# Designing a nanobody against a phosphomannose isomerase cupin domain

Target, the C-terminal cupin domain of a bacterial type II phosphomannose isomerase: MVHDQRVENEHDERPWGSYTVLDDAPDHKVKRIEVLPGKRLSYQRHARRAEHWFVVSGTAEVTLDGDVVVLRPGEAIDIAQGAAHRVANPGEALLVFVEVQHGEYFGEDDIERLDDDYGRA

Starting nanobody (VHH): QVQLVESGGGLVQAGGSLRLSCAASGYISSIWRIGWFRQAPGKEREGVAAMSAVSGITLYADSVKGRFTISRDKGKNTVYLQMDSLKPEDTATYYCAAEDRYGADNDYDHWGQGTQVTVSS

Co-folded model of the target and the binder:
């Protein structure tokens, strides 16, 4: 058995929660994402990938191109390449979802933050 | 351009009840979350209860669970905090606050002027 097949997954702690990279390959990247009660991620888009989100536990409020969808455990949503999206955890339980990235490129520098002018003042 | 006005504060004996109201006006369609904070003399402001404007899902501080209930009217312009089984330690200025849907930093963007609640022993 090759020991490097048991490499610990990349994990990153953030003020809103955390993520763990479960698989990282040339044609996809899979993350388990945890969002703390009452927290949300930035409103963003990606030029070079699409994503599929599957809710494991908790409740997700997903903003997708301005429309809001509420997802419960077992429900899923596709995030098209270029689509503006944000996930929020409105409740008291930890939100856990799995994100599958697919497309040409999965680097963190493909994040376009869209936090201006929406709903402010 | 969201205005929040609290009312319903006052003096009540321990074990009693009060209902606070927060009247919201202006561009309220921009609001993701509305909630109640309180600040006692010499203490930091703390969150009490919050409700998603999108889903109606609520969250509460541990110190008030089972005693306080956040709700809103059918018109979605008034949010209430029903406070039951009040204790002297609930004495504080209570603030209504709202967080915008597209804000960048998970901070509450709009604040009322506050209403005083005093619970006598």
């Amino acid at each position: 058995m090759v020991h490097d097949q048991r490499v610990e997954n990349e994990h990153d702690e953030r003020p809103w929660g955390s993520y763990t990279v479960l698989d990282d390959a040339p044609d996809h990247k899979v993350k388990r994402i945890e969002v703390l009660p009452g927290k949300r991620l930035s409103y963003q888009r990606h030029a070079r990938r699409a994503e599929h989100w599957f809710v494991v536990s908790g409740t997700a409020e997903v903003t997708l191109d301005g429309d809001v969808v509420v997802l419960r455990p077992g429900e899923a949503i596709d995030i098209a390449q270029g689509a503006a999206h944000r996930v929020a955890n409105p409740g008291e339980a930890l939100l856990v979802f799995v994100e599958v990235q697919h497309g040409e490129y999965f680097g963190e520098d493909d994040i376009e933050r869209l936090d201006d002018d929406y709903g402010r003042a | 351009q969201v205005q929040l006005v609290e009312s319903g504060g006052g003096l009540v004996q321990a074990g009693g009840s009060l209902r606070l109201s927060c009247a919201a006006s202006g561009y309220i369609s921009s609001i993701w979350r509305i909630g109640w904070f309180r600040q006692a003399p010499g203490k930091e402001r703390e969150g009490v209860a919050a409700m998603s404007a999108v889903s109606g899902i609520t969250l509460y501080a541990d110190s008030v669970k089972g005693r306080f209930t956040i709700s809103r009217d059918k018109g979605k312009n008034t949010v209430y905090l029903q406070m039951d089984s009040l204790k002297p330690e609930d004495t504080a200025t209570y603030y209504c606050a709202a967080e915008d849907r597209y804000g960048a930093d998970n901070d509450y963007d709009h604040w009322g002027q506050g209403t005083q609640v005093t619970v006598s022993s």

The site spans strands bearing the target's Gly38, Arg40, Glu61 and Arg86, and loops bearing Pro90, Glu92 and Tyr118. The binder's CDR1 and CDR2 meet around Glu61, CDR3 lies against Arg40 and Arg86, and the framework reaches Glu92. Residues are numbered sequentially along each chain, without an antibody scheme.

However plausible, all structures and binding effects here are computed, not measured. Each candidate carries mutations in the binder and is compared with its parent, the best design so far.

## 1. Asn106Ile

Would you expect Asn106Ile to destabilise the complex?

Result: Yes, it is predicted to be greatly destabilised. In the parent, CDR3's Asn106 hydrogen-bonds to the backbone of the target's Arg40. Isoleucine has no polar group to do this, which may explain why no reliable pose emerges.

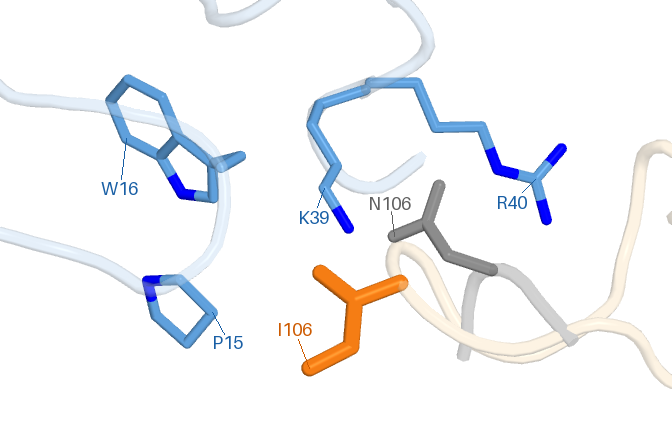
Asn106Ile near the target's Trp16, Lys39 and Arg40, with the old side chain gray, the new one orange and target residues blue. Only one of the repeated predictions is pictured each time, with dashes for its possible hydrogen bonds; the text follows the consensus of the predictions, so the two can differ.

## 2. Ser55Asn

What is the binding consequence of Ser55Asn?

Result: Decline, and a steep one in the prediction. CDR2's Ser55 hydrogen-bonds to the target's Glu61, while the variant cannot be placed with confidence. Asparagine also donates hydrogen bonds, so its longer reach may be the problem.

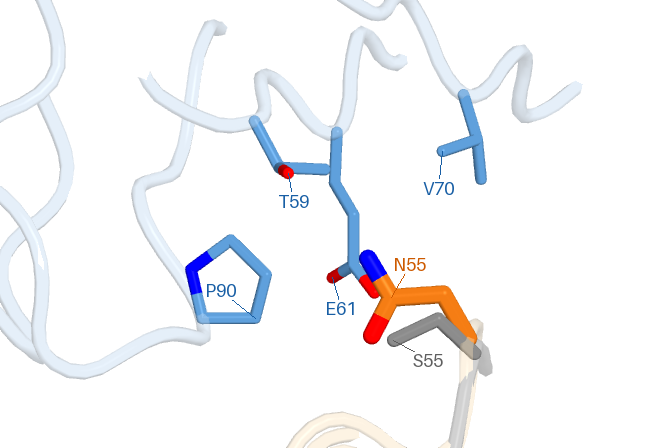
Ser55Asn laid onto the parent's pose, near the target's Thr59, Glu61, Val70 and Pro90.

## 3. Arg101Asn/Asp109Gln

True or false: Arg101Asn/Asp109Gln changes binding very little.

Result: False; predicted binding improves, and this becomes the parent. CDR3's Arg101 bonds through its backbone to the target's Arg40 and Arg86, and through its side chain to the Gly66 backbone. Asn101 reaches both arginines with its side chain, keeps the backbone bond to Arg86 and packs against the target's Tyr118, although the binder's Tyr102 leaves the target's Tyr43.

A neutral amide plausibly suits two arginines better than another positive charge does. Position 109 makes no steady contact either way, but neither mutation is tested alone.

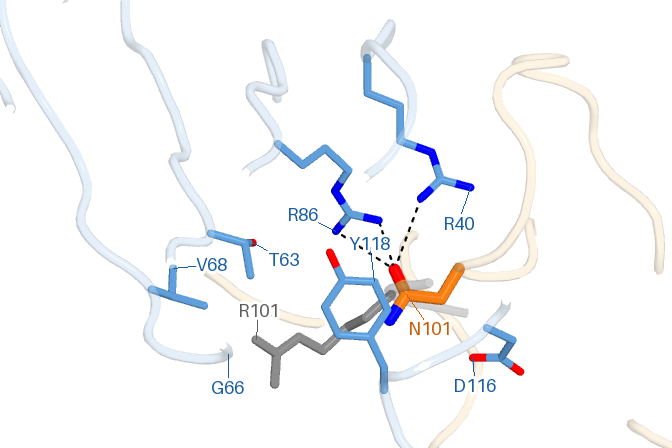
Arg101Asn among the target's Arg40, Gly66, Arg86 and Tyr118.

## 4. Ser29Gly/Ser52Tyr

Is binding diminished in the Ser29Gly/Ser52Tyr variant?

Result: Yes, the prediction has it severely diminished, with no dependable pose. CDR1's Ser29 has no lasting target contact, whereas CDR2's Ser52 hydrogen-bonds to the target's Glu61. A tyrosine ring may not fit where that small hydroxyl sits, though glycine could also loosen CDR1.

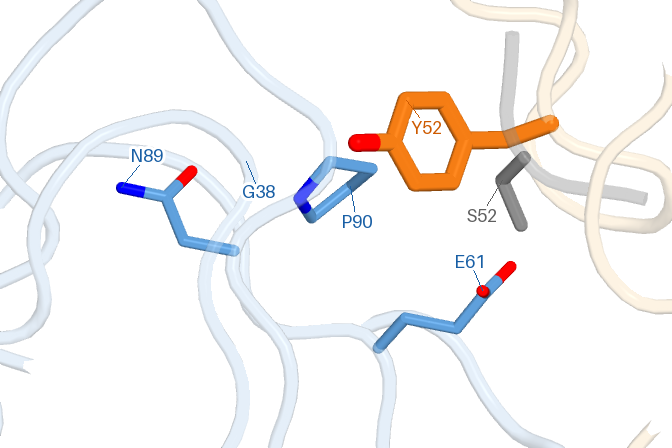
Ser52Tyr near the target's Gly38, Glu61, Asn89 and Pro90.

## 5. Tyr27Asn

Is the Tyr27Asn variant a weaker or stronger partner?

Result: Stronger, by prediction, so it becomes the parent. CDR1's Tyr27 makes no steady contact, while Asn27 rests against Ala121, the target's last residue. One contact at a chain end explains little, and the smaller side chain may instead help the loop settle.

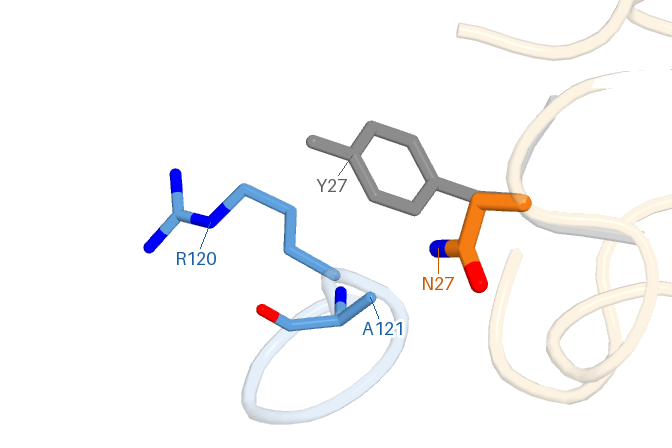
Tyr27Asn near the target's Arg120 and Ala121, with the old binder laid onto the new pose.

## 6. Ile57Trp

Would you expect Ile57Trp to destabilise the complex?

Result: Yes, the modelled complex is much less stable. CDR2's Ile57 packs against the target's Pro90, and the tryptophan variant finds no convincing pose. Both side chains are hydrophobic, so the indole is probably too bulky here.

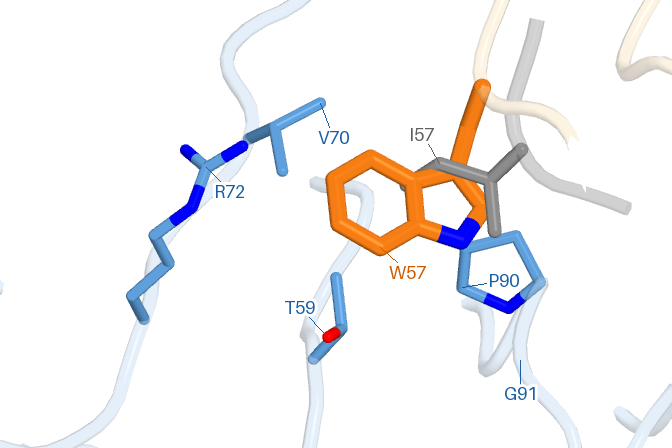
Ile57Trp near the target's Thr59, Val70, Pro90 and Gly91.

## 7. Thr58Pro/Tyr102Lys

Which word describes the binding consequence of Thr58Pro/Tyr102Lys?

Result: Decline, as computed. CDR2's position 58 only grazes the target's Pro90–Glu92 loop before and after. CDR3's Tyr102, however, packs against the target's Tyr43, Tyr118 and Gly119 and makes a backbone bond with Asp116. Lys102 merely brushes the surface, and the binder's Asn101 and Gly103 lose backbone bonds to Arg86 and Arg40, respectively. Losing the ring is the likelier cause, though the two mutations are not separated.

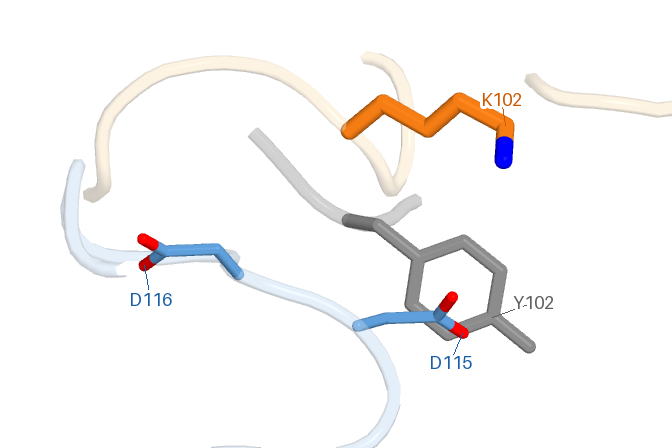
Tyr102Lys near the target's Asp115 and Asp116, with the old binder laid onto the new pose.

## 8. Ala104Pro

True or false: Ala104Pro changes binding very little.

Result: False; modelled binding improves, and Pro104 is carried forward. CDR3's Ala104 lightly touches the target's Arg40, and proline adds only a glancing contact with Arg120. These contacts do not explain the gain. Proline restricts the backbone and may hold CDR3 in a useful shape.

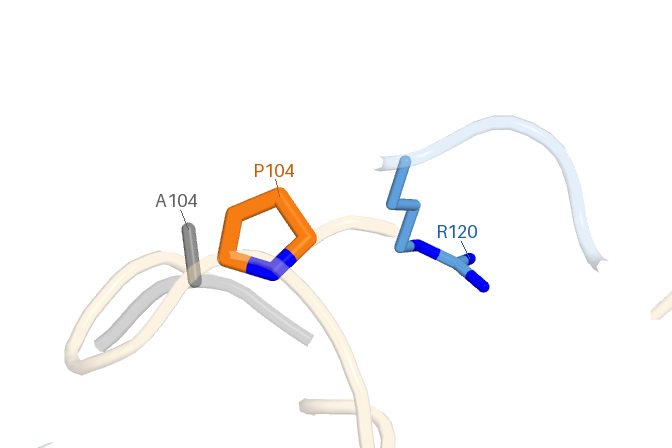
Ala104Pro beside the target's Arg120.

## 9. Ser55Thr

Is binding diminished in the Ser55Thr variant?

Result: No, predicted binding is about the same, and the parent stays. Threonine keeps serine's hydrogen bond to the target's Glu61 and adds packing against Glu61 and Val70. Unlike asparagine, it retains a hydroxyl close to the backbone, which seems to be what matters.

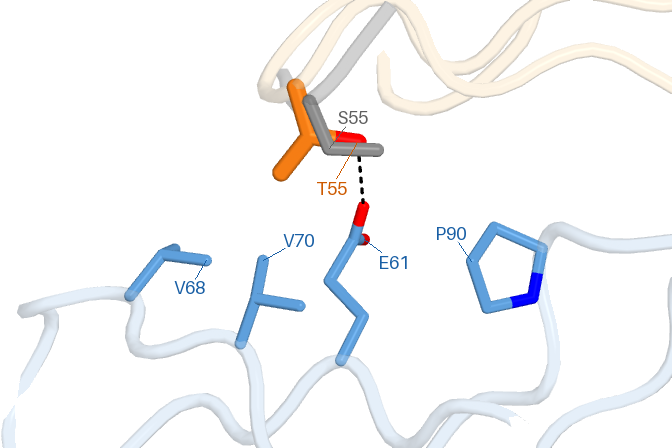
Ser55Thr near the target's Glu61, Val68, Val70 and Pro90.

## 10. Arg33Leu/Thr58Pro

Is the Arg33Leu/Thr58Pro variant a weaker or stronger partner?

Result: Much weaker, the prediction suggests. CDR1's Arg33 packs against the target's Gly38 and hydrogen-bonds to its backbone. Leucine keeps only the packing, while Pro58 still just skims the target. The binder's Tyr102 loses Tyr43, although Trp32 gains packing on Lys39 and Asn101 a bond to Arg40. The lost hydrogen bond, a proline-constrained CDR2 or their combination could be responsible.

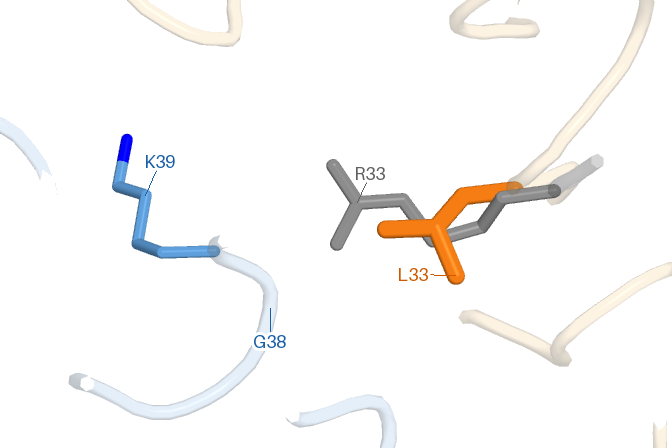
Arg33Leu beside the target's Gly38 and Lys39.

## 11. Ser55Asn

Would you expect Ser55Asn to destabilise the current parent's complex?

Result: Yes, strong destabilisation is again predicted. Replacing the serine that bonds to the target's Glu61 leaves no trustworthy pose. Since threonine is tolerated, the amide's shape probably fits poorly, even with the changes made elsewhere.

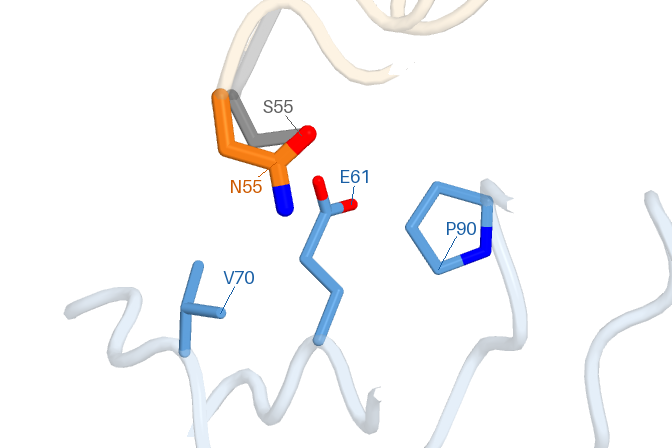
Ser55Asn laid onto the parent's pose, near the target's Glu61, Val70 and Pro90.

## 12. Ser55Thr/Tyr102Lys

Describe the binding consequence of Ser55Thr/Tyr102Lys.

Result: Decline, according to the model. Thr55 again holds the target's Glu61 and touches Val70. Tyr102's packing against the target's Tyr43 and Asp116 gives way to faint lysine contacts. The binder's Asn101 loses bonds to Arg40 and Arg86, while its Asp105 gains a salt bridge to Arg86. Because Ser55Thr alone is neutral, Tyr102Lys is the probable cause.

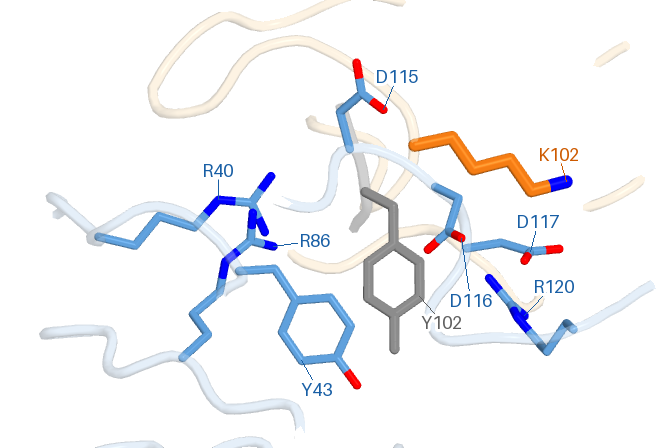
Tyr102Lys among the target's Arg40, Tyr43, Arg86 and Asp116.

## 13. Arg33Ala

True or false: Arg33Ala changes binding very little.

Result: False; predicted binding deteriorates sharply. Alanine keeps neither arginine's hydrogen bond nor its packing at the target's Gly38. CDR3 also suffers: Asn101 and Asp105 lose contacts with Arg40, and Tyr102 with Tyr43, despite a new Asp105 salt bridge to Arg86. A methyl group seems too short to support this part of the interface.

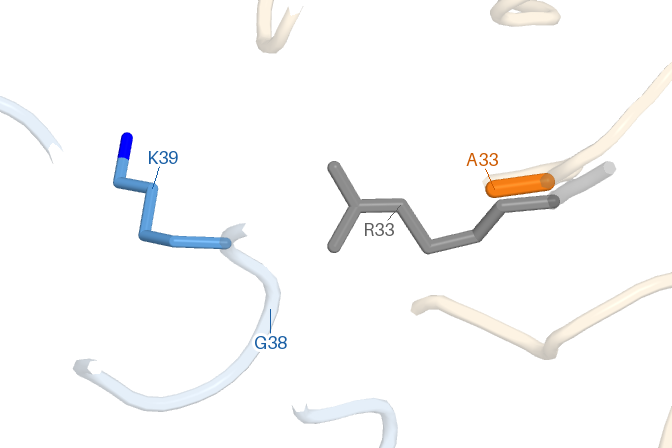
Arg33Ala beside the target's Gly38 and Lys39.

## 14. Trp32Ile

Is binding diminished in the Trp32Ile variant?

Result: Yes, heavily diminished in the model. CDR1's Trp32 packs against the target's Arg40 and Ala88 and hydrogen-bonds to Glu61. Isoleucine only grazes Arg40 and Arg86. The binder's Arg33 loses its Gly38 packing and Asn101 its backbone bond to Arg40, while Ile57 gains contact with Thr59. Hydrophobicity alone apparently cannot replace a broad ring with an NH donor.

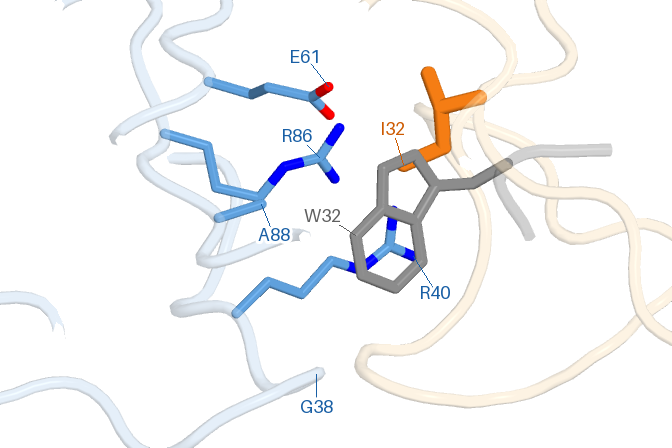
Trp32Ile among the target's Arg40, Glu61, Arg86 and Ala88.

## 15. Thr58Pro/Tyr102Lys

With Pro104 in the parent, is the Thr58Pro/Tyr102Lys variant a weaker or stronger partner?

Result: Weaker, it appears from the prediction. Position 58 remains marginal, and Lys102 has no steady contact where tyrosine packs against the target's Tyr43 and Asp116. The binder's Asn101 loses its backbone bonds to both arginines. New contacts, from the binder's Leu59 to Pro37, Asn101 to Arg40 and Asp105 to Arg86, do not compensate. Nearby target aspartates seem insufficient to make lysine useful.

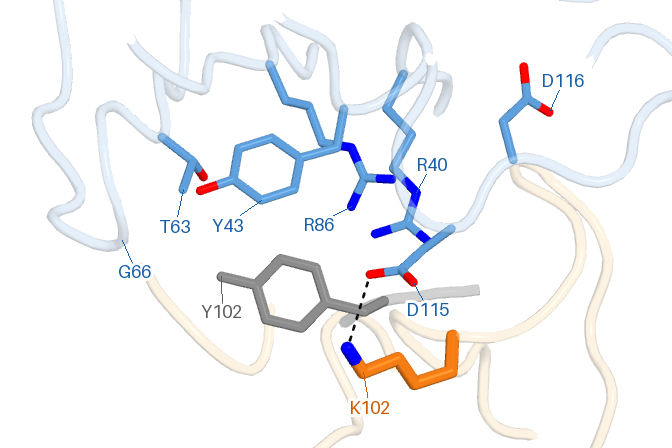
Tyr102Lys near the target's Arg40, Tyr43, Arg86, Asp115 and Asp116.

## 16. Arg33Leu/Ser55Thr/Asp107Glu

Would you expect Arg33Leu/Ser55Thr/Asp107Glu to destabilise the complex?

Result: No, it is predicted to be stabilised, and this becomes the parent. Leu33 gives up arginine's hydrogen bond but packs against the target's Gly38 and Pro90. The binder's Trp32 and Ser52 also gain contact with Pro90. Thr55 keeps the Glu61 bond and touches Val70, while CDR3's position 107 has no steady contact before or after.

Closer packing around Pro90 may explain the gain, but no single mutation can take the credit. Leu33 fares badly in candidate 10, so its value seems to depend on the accompanying changes.

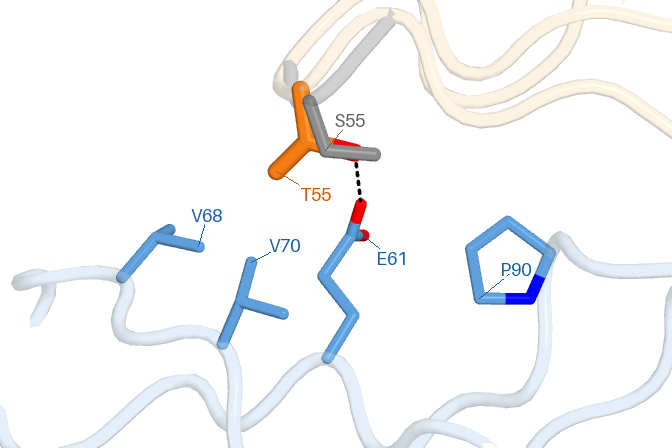
Ser55Thr near the target's Glu61, Val68, Val70 and Pro90.

## 17. Trp32Glu

What is the binding consequence of Trp32Glu?

Result: Decline, predicted to be large, with no credible pose. Trp32 now packs against the target's Lys39, Arg40, Ala88 and Pro90 and bonds to Glu61. Glutamate removes the ring, as isoleucine does, and may also repel Glu61.

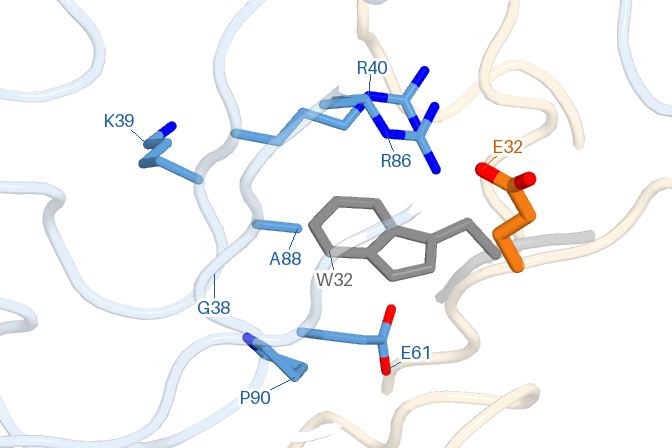
Trp32Glu laid onto the parent's pose, near the target's Lys39, Arg40, Glu61, Ala88 and Pro90.

## The best design

Candidate 16 is the best overall, with a confidently modelled interface and far better predicted binding than the start. It carries Tyr27Asn/Arg33Leu/Ser55Thr/Arg101Asn/Ala104Pro/Asp107Glu/Asp109Gln.

Final sequence: QVQLVESGGGLVQAGGSLRLSCAASGNISSIWLIGWFRQAPGKEREGVAAMSAVTGITLYADSVKGRFTISRDKGKNTVYLQMDSLKPEDTATYYCAAEDNYGPDNEYQHWGQGTQVTVSS

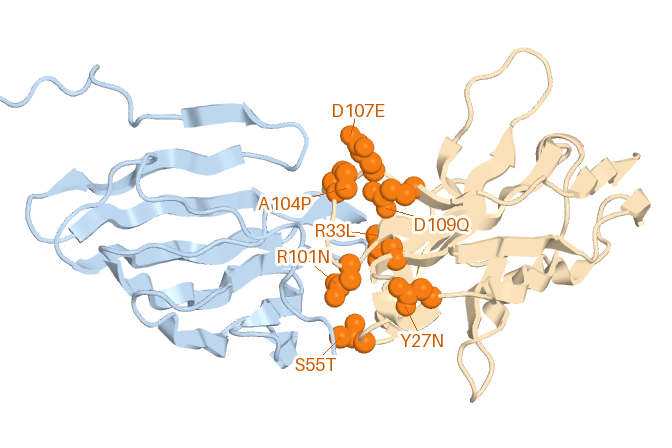
The final complex, with the target pale blue, the binder pale orange and side chains that differ from the start as orange spheres.

## What this target wants

Around the target's Glu61, the predictions favor the binder's Trp32 with small hydroxyl side chains: serine at 52, and serine or threonine at 55. Beside Gly38, position 33 appears to need enough length to pack, from arginine or, in a suitable context, leucine. Ile57 offers a compact hydrophobic surface for Val70 and Pro90. The framework's Tyr60 and Lys65 hold the target's Glu92, though neither is varied.

Around the target's Arg40 and Arg86, the predictions favor polar and acidic partners: Asn101 and Asn106 for hydrogen bonds, and the untested Glu99 and Asp105 for salt bridges to Arg40. They also favor the ring of Tyr102 against the target's Tyr43 and Tyr118, along with Pro104 and Asn27, whose contacts explain little.

They argue against replacing Trp32, and against alanine at 33, asparagine at 55, tryptophan at 57, lysine at 102 and isoleucine at 106. Gly29, Tyr52 and Pro58 appear only in losing pairs, so they are suspect without being individually ruled out.